Designing an antibody against CcmA

The target is cell shape determination protein CcmA from Amphibacillus: MLNKKKKQKVIETIIGKETVIEGNIKLPTSLRIDGKVYGEIKCEGNVYIGKHGYAEPAIEAKNIIVAGEANGNIIVSEKIQIHAGGKVSGQVQSGGLIIEEGGLFNGNSTIHTPNKHTKKSTESKNKAI

The starting binder is an antibody Fv: VH: EVQLVESGGGLIQPGGSLRLSCAASGFTLSNYFMSWVRQAPGKGLEWVSVISTFGRIYYADSVKGRFTISRDNSKNTLYLQMSSLRAEDTAVYYCARSRRRAFDYWGQGTMVTVSS VL: DIQMTQSPFTLSASVGDRVTITCRASQSIYHRLNWYQQKPGKAPKLLIYAASNLQSGVPSRFSGSESGTDFTLTISSLQPEDFATYYCQQYLGFISTFGQGTKVEIK

Binder residues carry H: or L: for the heavy or light chain, and target residues have no prefix. Numbering is sequential along each chain. Every structure, gain, loss and unchanged result here is computed, not measured.

The site lies mostly on strands. CDR-H2 sits around Glu40, CDR-H3 arginines pair with Glu22, and the light chain covers Glu69, Asn71 and Asn106. Each candidate mutates the parent, the best design so far.

What does H:S52F/L:Y30R/L:I95P do? H:Ser52 hydrogen-bonds to Glu40, L:Tyr30 rests against Asn106, and L:Ile95 has no stable contact.

Prediction: The modelled interaction gets stronger, and this becomes the parent. H:Phe52 covers Glu40, Ala58 and Asn73, L:Arg30 only grazes the target, and L:Pro95 stays clear. Elsewhere, L:Phe94 gains a backbone bond to Gln91, while L:Arg32 loses its Glu69 salt bridge. Broader packing may help, though no mutation is isolated.

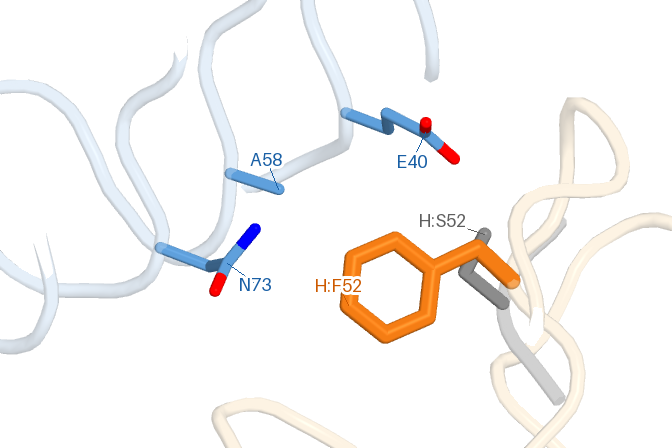
H:S52F beside Glu40, Ala58 and Asn73, with the old side chain gray, the new orange and target residues blue. In every panel, a dashed line is a polar contact in that particular model; only those that persist from model to model count as bonds in the text.

What follows from H:F52P/L:L92F, replacing that new ring and a leucine lying against Gly90 and Gly107?

Prediction: Predicted affinity is far lower, and no reliable pose emerges. Proline may distort CDR-H2, or phenylalanine may crowd the glycines.

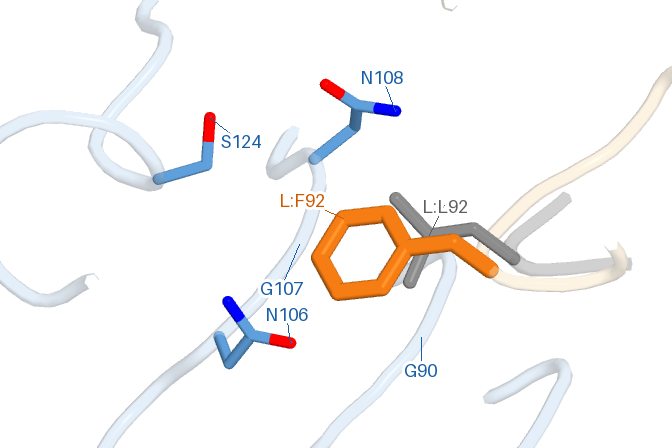
L:L92F near Gly90 and Gly107, overlaid on the parent's pose.

H:Asn31 only brushes Asn24. Does lengthening it with H:N31Q matter?

Prediction: Modelled binding is about the same, so the parent stays. The pose shifts and a backbone hydrogen bond to Asn24 forms, without evident benefit.

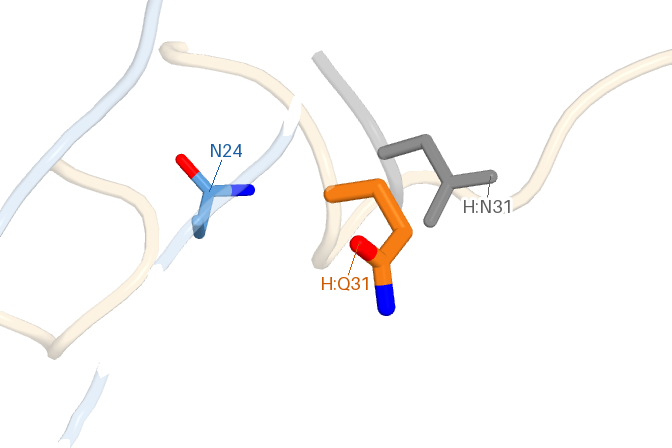
H:N31Q beside Asn24.

How does H:T53S/L:H31R fare? H:Thr53 touches Asn24 and bonds to Glu40 through side chain and backbone, while L:His31 grazes Asn71.

Prediction: The pair is predicted to boost binding and is carried forward. In a shifted pose, H:Ser53 keeps just the backbone bond, and L:Arg31 finds no steady partner. These contacts do not explain the gain.

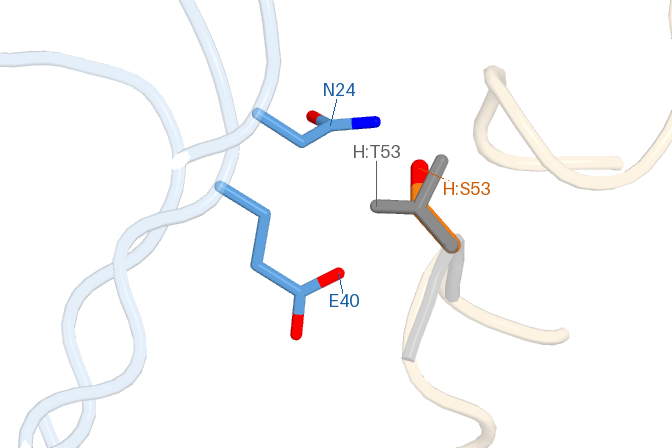
H:T53S with Asn24 and Glu40.

What about H:S53T/H:F54M/L:G93D? H:Ser53 bonds to Glu40, H:Phe54 lies across Asn24, Ile25, Lys26, Glu40 and Lys42, and L:Gly93 skims Gln91.

Prediction: This candidate is much less likely to bind, by the model. H:Thr53 adds hydrogen bonds and L:Asp93 bonds to Asn108, but H:Met54 misses Ile25 and Lys26. Extra polar bonds may not replace a flat ring's coverage.

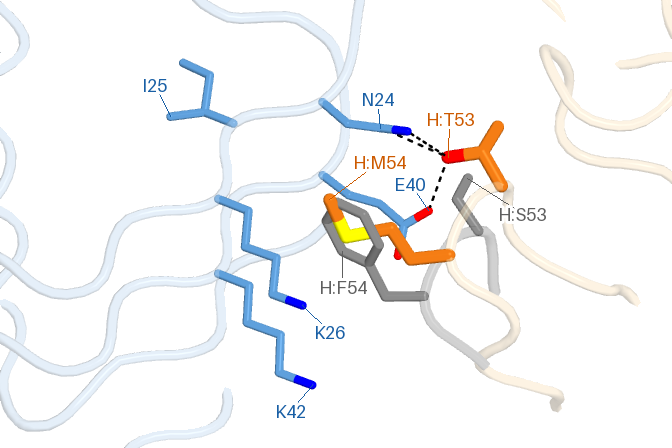
H:S53T/H:F54M among Asn24, Ile25, Lys26, Glu40 and Lys42.

H:Phe52 covers Glu40, Ala58 and Asn73, and L:Phe94 has a backbone bond to Gln91. What happens with H:F52N/L:F94S?

Prediction: The modelled interaction gets far weaker, with no dependable pose. Small polar side chains probably cannot fill the space left by one or both rings.

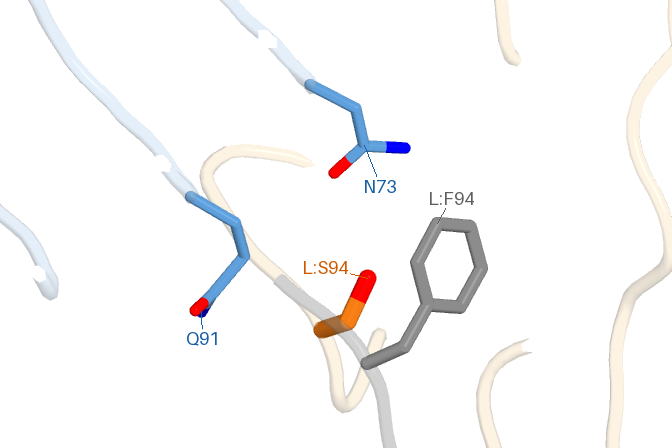
L:F94S near Asn73 and Gln91.

Where does H:R56A/L:Q27H/L:S28L lead? H:Arg56 pairs with Glu60 and touches Ile75, L:Gln27 has no lasting contact, and L:Ser28 makes a backbone bond to Asn106.

Prediction: These mutations are predicted to diminish binding sharply. The pose moves, H:Ala56 reaches neither partner, and H:Phe54 leaves Lys26. Contacts at both light-chain positions are unchanged, making the missing arginine the likeliest cause.

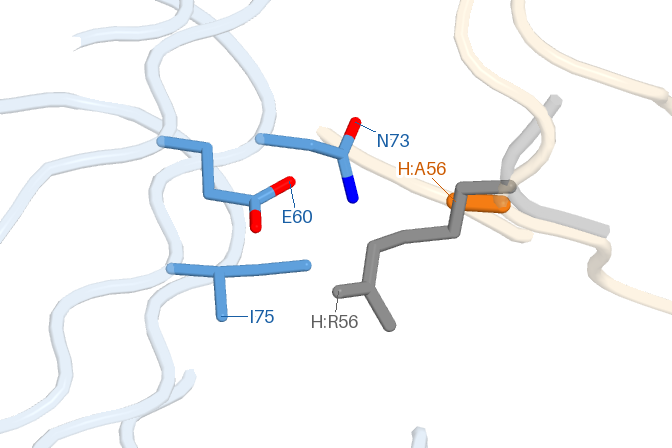
H:R56A with Glu60, Asn73 and Ile75.

H:Ser53 and H:Phe54 make backbone bonds to Glu40, while L:Arg30, close to Lys87, now engages Glu69 and Ser89. What does H:S53W/H:F54W/L:R30N bring?

Prediction: Predicted affinity is much lower, and the binder's placement is uncertain. Adjacent tryptophans may be too bulky, and asparagine cannot keep the Glu69 salt bridge.

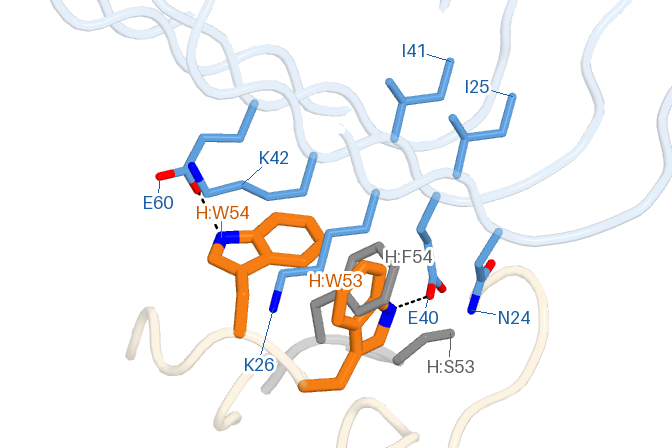
H:S53W/H:F54W near Asn24, Lys26, Glu40 and Lys42.

And H:F54Q/L:R32Q/L:L92W? H:Phe54 spans the patch around Lys26, L:Arg32 hydrogen-bonds to Asn71 and Ser89, and L:Leu92 meets Gly90 and Gly107.

Prediction: Binding is far less likely, by the model, which finds no convincing pose. Losing the heavy-chain ring or crowding the glycines could each be responsible.

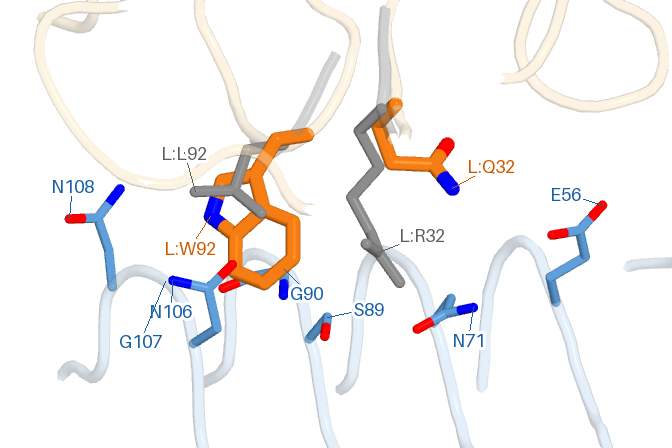
L:R32Q/L:L92W near Asn71, Ser89, Gly90 and Gly107, overlaid on the parent's pose.

L:Ser28 has a backbone bond to Asn106. What is the effect of L:S28P?

Prediction: Predicted affinity holds level, and the parent is retained. Proline preserves the bond, which apparently does not depend on the serine side chain.

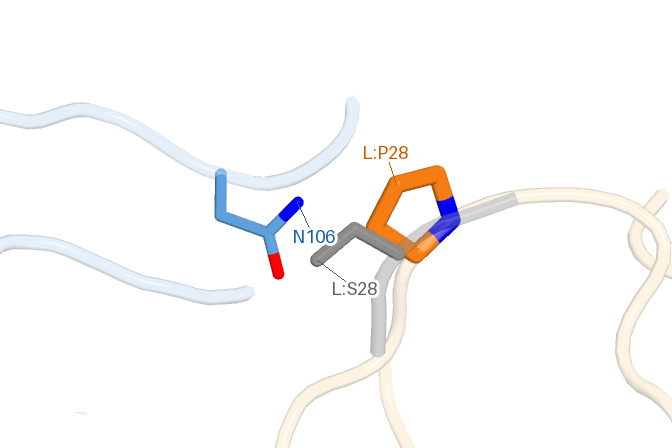
L:S28P beside Asn106.

How about H:N31Y/H:R101Y? H:Asn31 now has a backbone bond to Asn24, and H:Arg101 leans on Pro57.

Prediction: The modelled interaction is essentially unchanged, and neither mutation is kept. Both contacts survive a pose shift, H:Tyr101 bonds to the backbone of Pro57 and Asn73, and H:Arg100 pairs with Glu56. Added contacts need not mean a net gain.

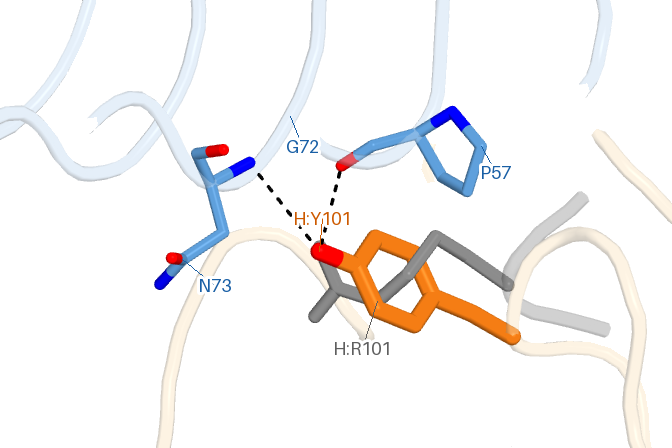
H:R101Y with Pro57, Gly72 and Asn73.

H:Tyr58 presses against Asn73 and hydrogen-bonds to it, while L:Phe94 bonds to Gln91. What comes of H:Y58H/L:F94N?

Prediction: The pair is predicted to weaken binding. H:His58 keeps the bond but not the packing, L:Asn94 only skims Asn73 and Gln91, and L:Leu92 trades Gly90 for Ser89. The larger aromatics may seat this region better.

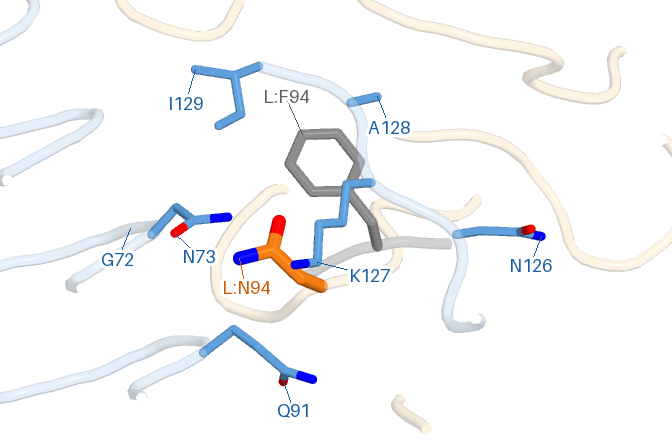
L:F94N near Gly72, Asn73 and Gln91.

What does L:R32N do, shortening a residue that lies against Asn71 and bonds to it and Ser89?

Prediction: Predicted affinity is higher, giving a new parent. L:Asn32 keeps only the Asn71 bond, but H:Arg101 now reaches Glu56 and Asn71, and L:Ser28 gains a hydrogen bond to Asn106. The compact, neutral side chain plausibly makes room for H:Arg101.

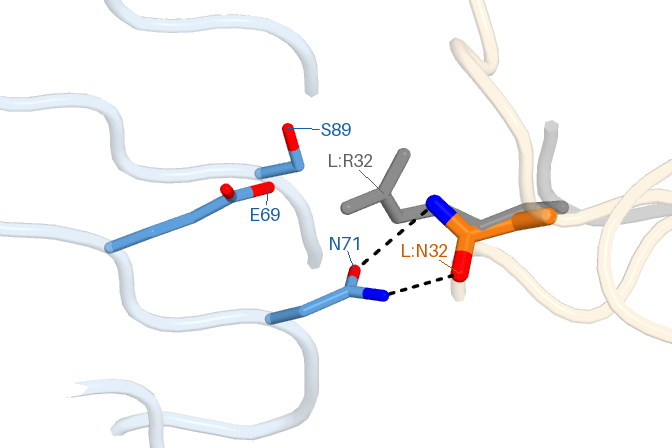
L:R32N with Glu69, Asn71 and Ser89.

How does the interface respond to H:S30F/H:S53F/H:R100S? H:Ser30 grazes Asn24, H:Ser53 bonds to Asn24 and Glu40, and H:Arg100 pairs with Glu22 and touches Tyr38.

Prediction: The modelled interaction gets much weaker. H:Phe30 brushes Glu123 and H:Phe53 rests on Asn24. In the shifted pose, H:Ser100 and H:Arg101 engage Glu56, and H:Arg99 also loses Glu22. Abandoning Glu22 probably costs more than Glu56 repays, though the added bulk may contribute.

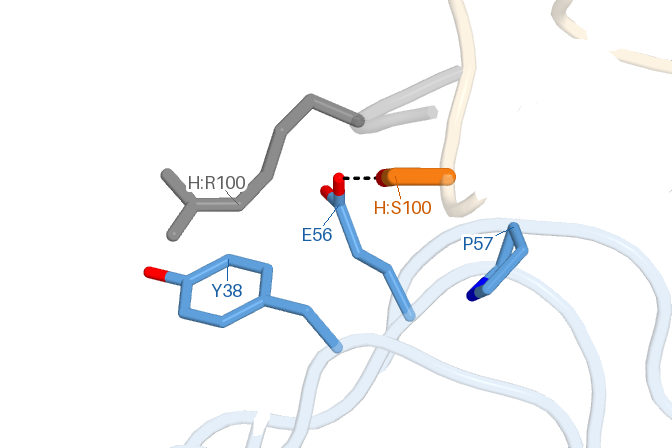
H:R100S near Tyr38, Glu56 and Pro57, with the parent overlaid on the new pose.

Does H:N31S make a difference, given the backbone bond between H:Asn31 and Asn24?

Prediction: Expected binding stays about the same, as does the parent. The bond persists, as with glutamine and tyrosine, suggesting that the side chain matters little.

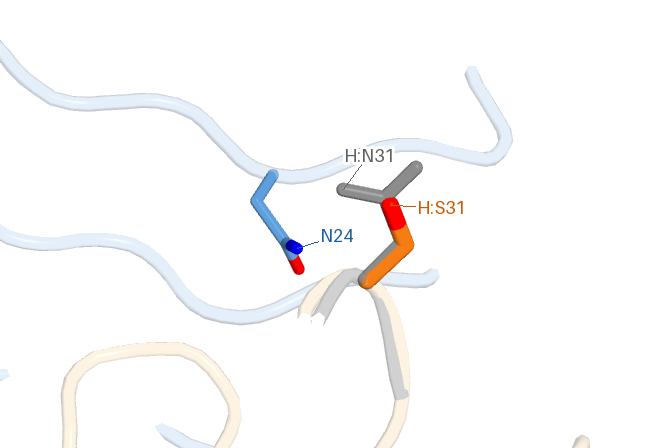
H:N31S beside Asn24.

What results from H:F54N/H:R56H/L:R31K? H:Phe54 covers the Lys26 patch, H:Arg56 holds Glu60 and Ile75, and L:Arg31 now pairs with Glu69.

Prediction: The combination is predicted to weaken binding greatly, leaving no trustworthy pose. Lysine keeps its position positive, so lost packing and charge in CDR-H2 seem likelier causes.

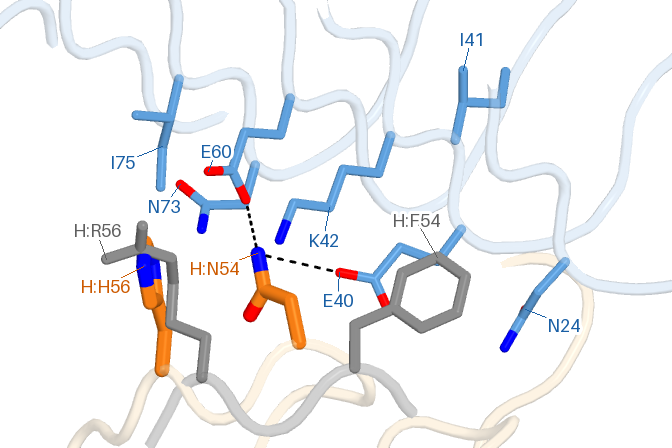
H:F54N/H:R56H near Asn24, Glu40, Lys42, Glu60 and Ile75.

The best design carries H:S52F/H:T53S/L:Y30R/L:H31R/L:R32N/L:I95P, with a confidently modelled interface and far higher predicted affinity than the start: VH: EVQLVESGGGLIQPGGSLRLSCAASGFTLSNYFMSWVRQAPGKGLEWVSVIFSFGRIYYADSVKGRFTISRDNSKNTLYLQMSSLRAEDTAVYYCARSRRRAFDYWGQGTMVTVSS VL: DIQMTQSPFTLSASVGDRVTITCRASQSIRRNLNWYQQKPGKAPKLLIYAASNLQSGVPSRFSGSESGTDFTLTISSLQPEDFATYYCQQYLGFPSTFGQGTKVEIK

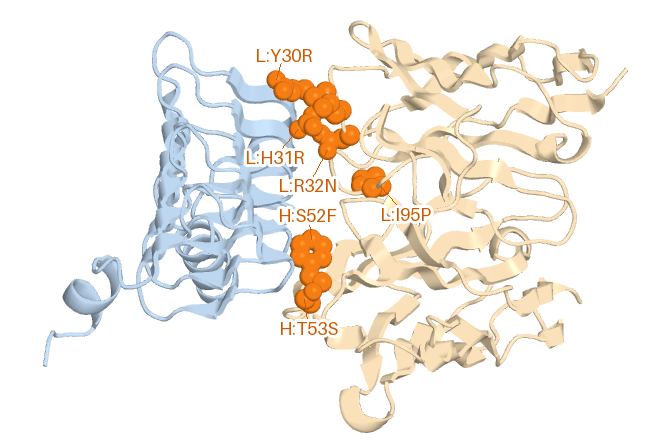
The final complex, with the target pale blue, the binder pale orange and mutated side chains as orange spheres.

The predictions favor aromatic packing around Glu40 from H:Phe33, H:Phe52 and H:Phe54, with a small serine at H:53 and with H:Tyr58 against Asn73. Arginines meet the surrounding glutamates: H:Arg56 at Glu60, H:Arg99 and H:Arg100 at Glu22, and L:Arg30 and L:Arg31 at Glu69. Facing Asn71, the compact L:Asn32 is the only gain traced to a single mutation. L:Leu92 and L:Phe94 sit along Ser89 to Gln91, while H:31 and L:28 appear tolerant, probably because backbone bonds suffice.

The predictions disfavor replacing the CDR-H2 aromatics, removing the arginines at Glu60 or Glu22, and adding large rings at H:53 or L:92, although each warning rests on mutations tried in combination.